Q: How can a nanobody grip a loop of hydrophobic and aromatic side chains that is flanked by both acidic and basic ones? The site lies on a cupredoxin domain-containing protein from Acidobacteriaceae.

Target: MRFIQSAVIAAALVVLNPMSRFAQQAQVKSTVPVITIHARRYEFSPANIILKQGQQVKLVFVSDDVTHSLAVAGLGLEVRIKKNHSSEVLLTPSKAGNFEGECSIYCGAGHDRMKLGIHVEK

Starting nanobody: QVKLEESGGGLVQAGGSLRLSCAASGRPLSLYKVGWFRQTPGKERELVAAINRDGSITHYADSVKGRFTISRDNAKSTVYLQMNSLKPEDTAVYYCAARELGKSKDYWGPGTQVTVSS

A: A structural model supplies every structure and outcome here, so the effects are plausible but untested predictions. Numbering runs sequentially along each chain. Substitutions are always in the nanobody, and each mutant is compared with the baseline, the best design so far.

Q: In CDR1, G35 grazes target Y106; in CDR3, G102 hydrogen-bonds to target E102 through backbone. What do G35->S and G102->Q do?

A: The mutant is predicted to bind more weakly, with no reliable pose. Either glycine may lack room for a side chain.

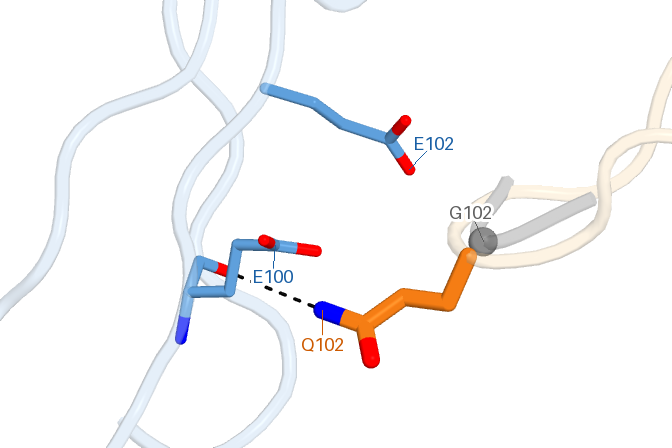
G102->Q near target E100 and E102, with old side chains gray, new ones orange and target residues blue. Here and below, any dashes link polar atoms that lie close in one sampled model; the discussion ignores those that don't recur across predictions.

Q: I51 in CDR2 only brushes target I105. What about I51->V?

A: It is predicted to be harmless, and the baseline stays. Valine makes the same faint contact, so the missing carbon probably matters little.

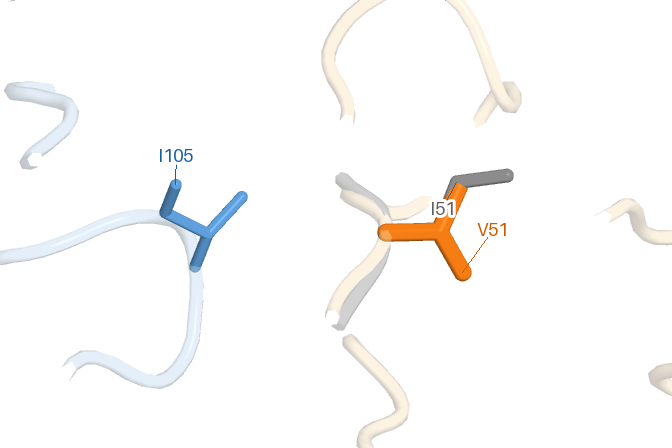
I51->V beside target I105.

Q: Also in CDR2, R53 skims target E78, and T58 skims target T67 and R80. How do R53->V and T58->S fare?

A: The pair underperforms in silico and finds no convincing placement. Such marginal contacts don't explain why.

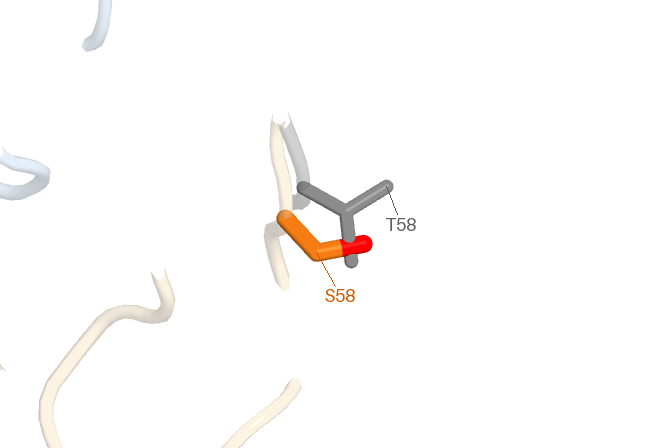
T58->S, with no target residue close enough to draw.

Q: N52 in CDR2 hydrogen-bonds to target E78. And N52->Q?

A: This is expected to be a weaker binder, its pose uncertain. Glutamine keeps the amide but extends it, perhaps too far for the space.

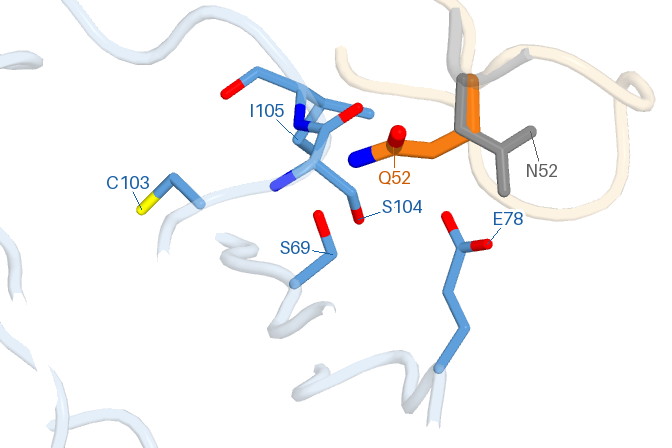
N52->Q laid onto the baseline pose, near target S69, E78, S104 and I105.

Q: L101 in CDR3 rests against target A71 and E102. What follows from L101->P?

A: Weaker binding is predicted, without a dependable pose. Proline lacks leucine's reach and may also distort the loop.

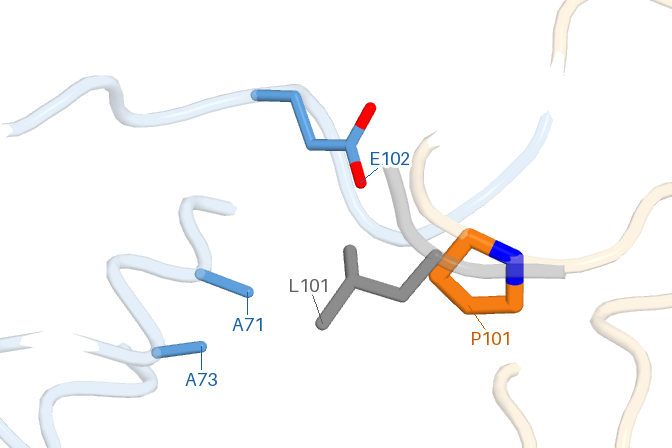
L101->P near target A71, A73 and E102.

Q: K33 in CDR1 lies against target S104, I105, Y106 and H111, hydrogen-bonding to H111 and the C103 backbone. A97 in CDR3 scarcely reaches target Y106. What about K33->I with A97->V?

A: The mutant is predicted to bind more tightly and becomes the baseline. I33 keeps the packing on target S104, I105 and Y106, and V97 now presses on Y106. Binder A50 gains contact with target I105, and binder L101 with target S104. K33's hydrogen bonds go, as do binder A98's backbone bond to target Y106 and binder R99's salt bridge to target D112. Better nonpolar packing probably outweighs these losses, though neither substitution can be credited alone.

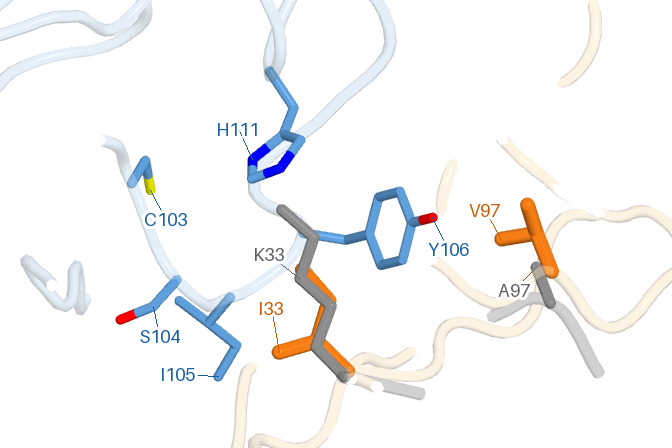
K33->I and A97->V with target C103, S104, I105, Y106 and H111.

Q: In CDR2, A50 sits against target I105 and Y106, while T58 grazes target T67 and I105. Suppose A50->W and T58->N?

A: Much weaker binding is predicted, and no credible complex emerges. Tryptophan plausibly overfills alanine's space, but T58->N may contribute.

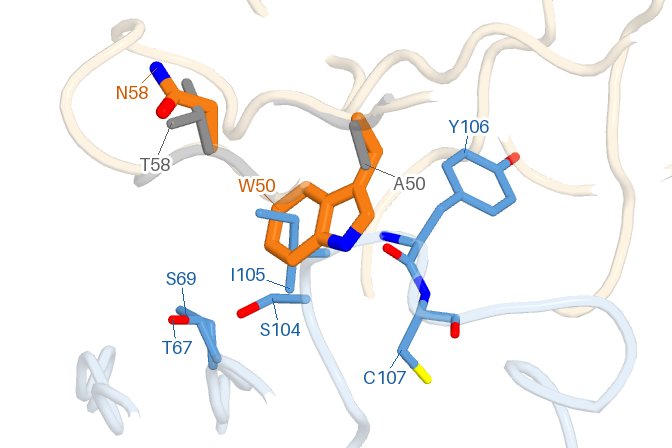
A50->W and T58->N laid onto the baseline pose, near target T67 and S104 through C107.

Q: I33 covers target S104, I105 and Y106. What does I33->N do?

A: It underperforms in silico. N33 hydrogen-bonds to the target S104 backbone and binder L101 regains target A71, but the packing at position 33 disappears. Nonpolar coverage seems worth more here than a hydrogen bond.

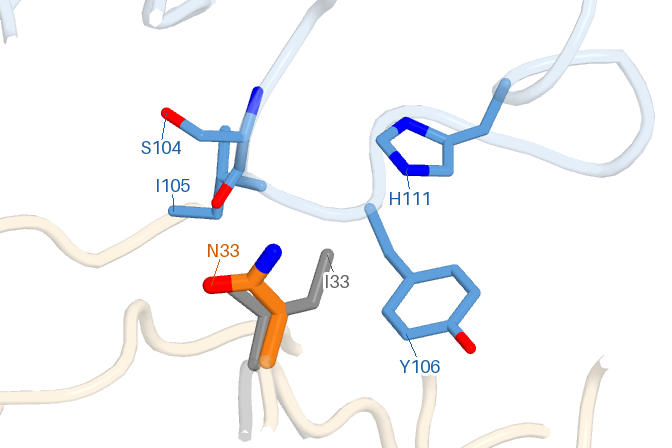
I33->N with target S104, I105, Y106 and H111.

Q: G35 lies just within reach of target Y106, and N52 now only skims target E78, S104 and I105. How about G35->D with N52->L?

A: This is expected to be a far weaker binder, with no settled pose. Burying a charge beside the tyrosine could be costly, as could losing the amide at 52.

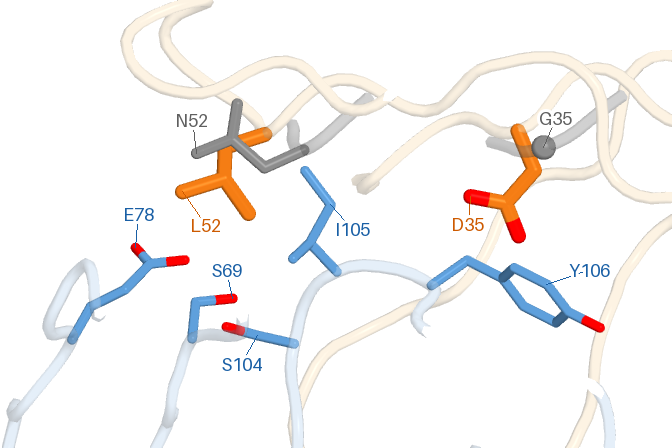
G35->D and N52->L near target S69, E78, S104, I105 and Y106.

Q: V97 leans on target Y106. And V97->Y?

A: It is predicted to be very harmful, leaving the docking unresolved. A second aromatic ring probably cannot fit where valine does.

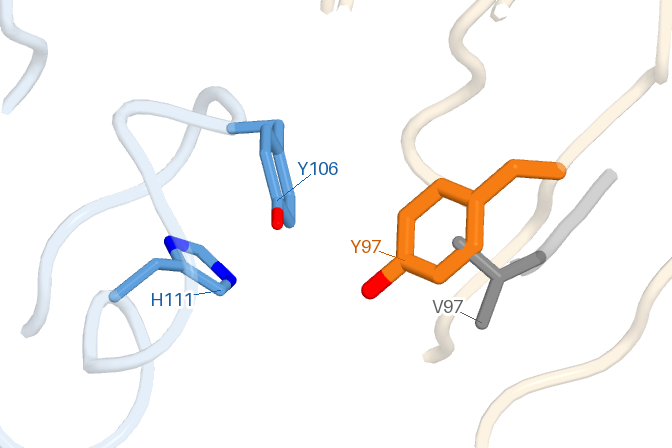
V97->Y near target Y106 and H111.

Q: What about G35->R alone, at that glancing contact with target Y106?

A: The mutant underperforms badly in silico and has no trustworthy pose. Together with the serine and aspartate mutants, this suggests that glycine leaves space the tyrosine needs.

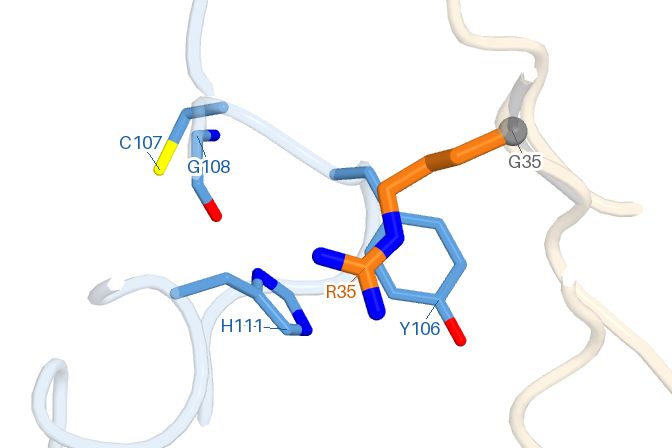
G35->R laid onto the baseline pose, near target Y106, C107, G108 and H111.

Q: L101 now contacts target E102 and S104. How does L101->V fare?

A: It is predicted to bind more weakly, and its placement is unclear. Like proline, valine is shorter than leucine, so reach may matter.

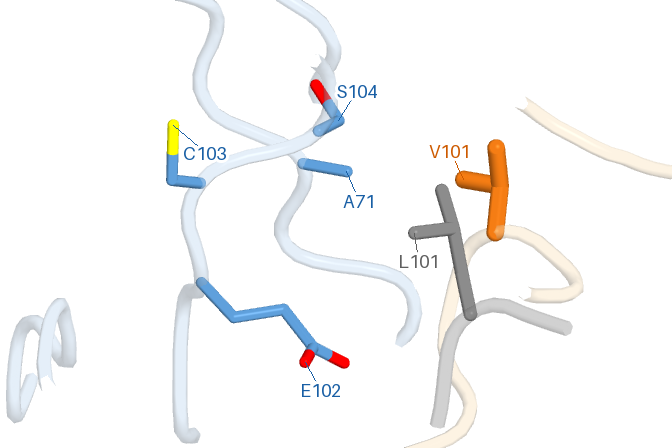
L101->V near target A71, E102, C103 and S104.

Q: A50 meets target I105 and Y106, and I57 in CDR2 meets target R80 and I105. What of A50->G with I57->V?

A: The pair is predicted to be harmless, so the baseline stands. G50 nearly loses contact, while V57 keeps both partners. Binder H59 reaches target C107 and binder R99 recovers its salt bridge to target D112, possibly compensating.

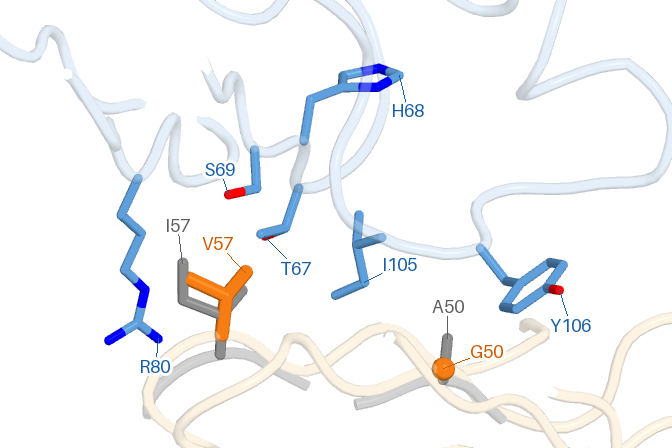
A50->G and I57->V near target T67, S69, R80, I105 and Y106.

Q: S56 in CDR2 hardly touches target R80, while I57 lies against it and target I105. What do S56->D and I57->L do?

A: Together they outperform the baseline in silico and replace it. D56 forms a salt bridge with target R80, and L57 extends its packing to target T67 and K82. Charge pairing and broader coverage may both help, although binder D54 nears the like-charged target E78 and binder F37 leaves target Y106.

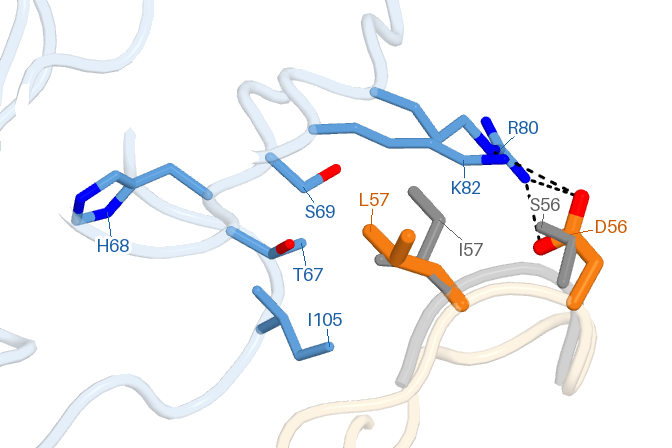
S56->D and I57->L with target T67, R80, K82 and I105.

Q: R99 in CDR3 has a backbone hydrogen bond to target Y106, touches target D112 and sits near the positive target K115. And R99->K?

A: This is expected to be a stronger binder and is carried forward. K99 keeps the backbone bond, forms a salt bridge with target E102 and lies along target Y106 and H111. The slimmer side chain apparently fits better, even though target K115 stays close and binder D106 now approaches the like-charged target D112.

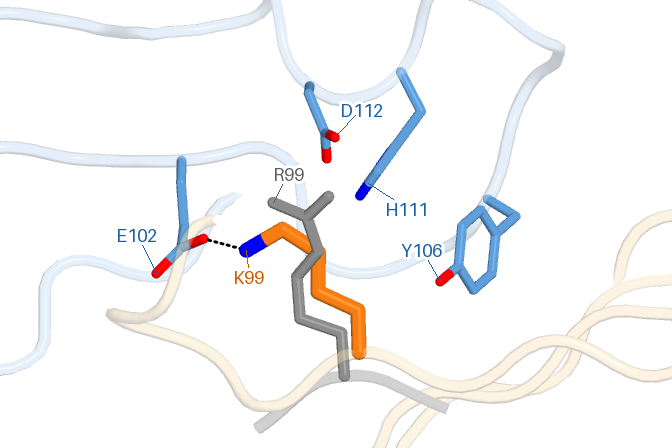
R99->K with target E102, Y106, H111 and D112.

Q: A50 still abuts target I105 and Y106. What about A50->M?

A: Binding is predicted to be far weaker, with no firm pose. Since the glycine mutant holds up and the tryptophan mutant does not, size is the likely limit.

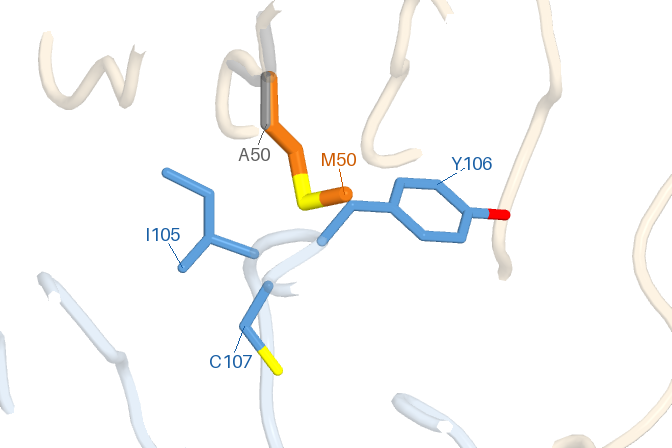
A50->M laid onto the baseline pose, near target I105, Y106 and C107.

Q: D56 pairs with target R80, and V97 contacts target Y106. What happens with D56->S and V97->L?

A: The mutant underperforms severely in silico. S56 loses its salt bridge, and binder D54 also loses one to target R80. L97 still touches target Y106, but binder K99 no longer packs there. Lost charge pairing, crowding by leucine or both could be responsible.

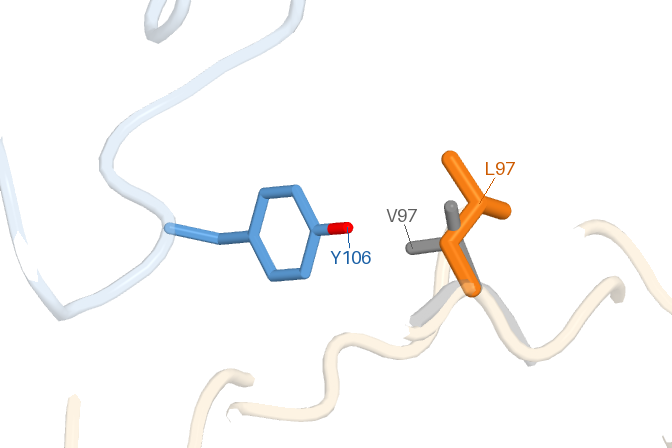
V97->L beside target Y106.

Q: Which design comes out best overall?

A: The one carrying K33->I, S56->D, I57->L, A97->V and R99->K. It far outperforms the start in silico, although its modelled interface is only moderately confident.

Final nanobody: QVKLEESGGGLVQAGGSLRLSCAASGRPLSLYIVGWFRQTPGKERELVAAINRDGDLTHYADSVKGRFTISRDNAKSTVYLQMNSLKPEDTAVYYCVAKELGKSKDYWGPGTQVTVSS

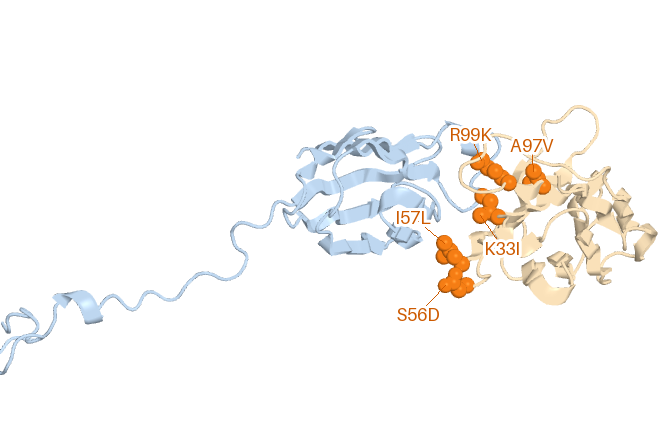
The final complex, with the target pale blue, the binder pale orange and side chains that differ from the start as orange spheres.

Q: What does this target want from a binder?

A: The predictions favor a close-fitting nonpolar cradle for target I105 and Y106, built from binder I33, A50, V97 and framework L47, with glycine at 35. Binder K99 and D106 add hydrogen bonds to that tyrosine.

Around this core, they favor complementary charges: binder D54 and D56 facing target R80, and binder K99 facing target E102. Leucines at binder positions 57 and 101 cover the flanks, and binder G102 makes a backbone bond to target E102.

The predictions argue against side chains at binder position 35, bulk at 50 or 97, asparagine at 33, a longer amide at 52, and valine or proline at 101.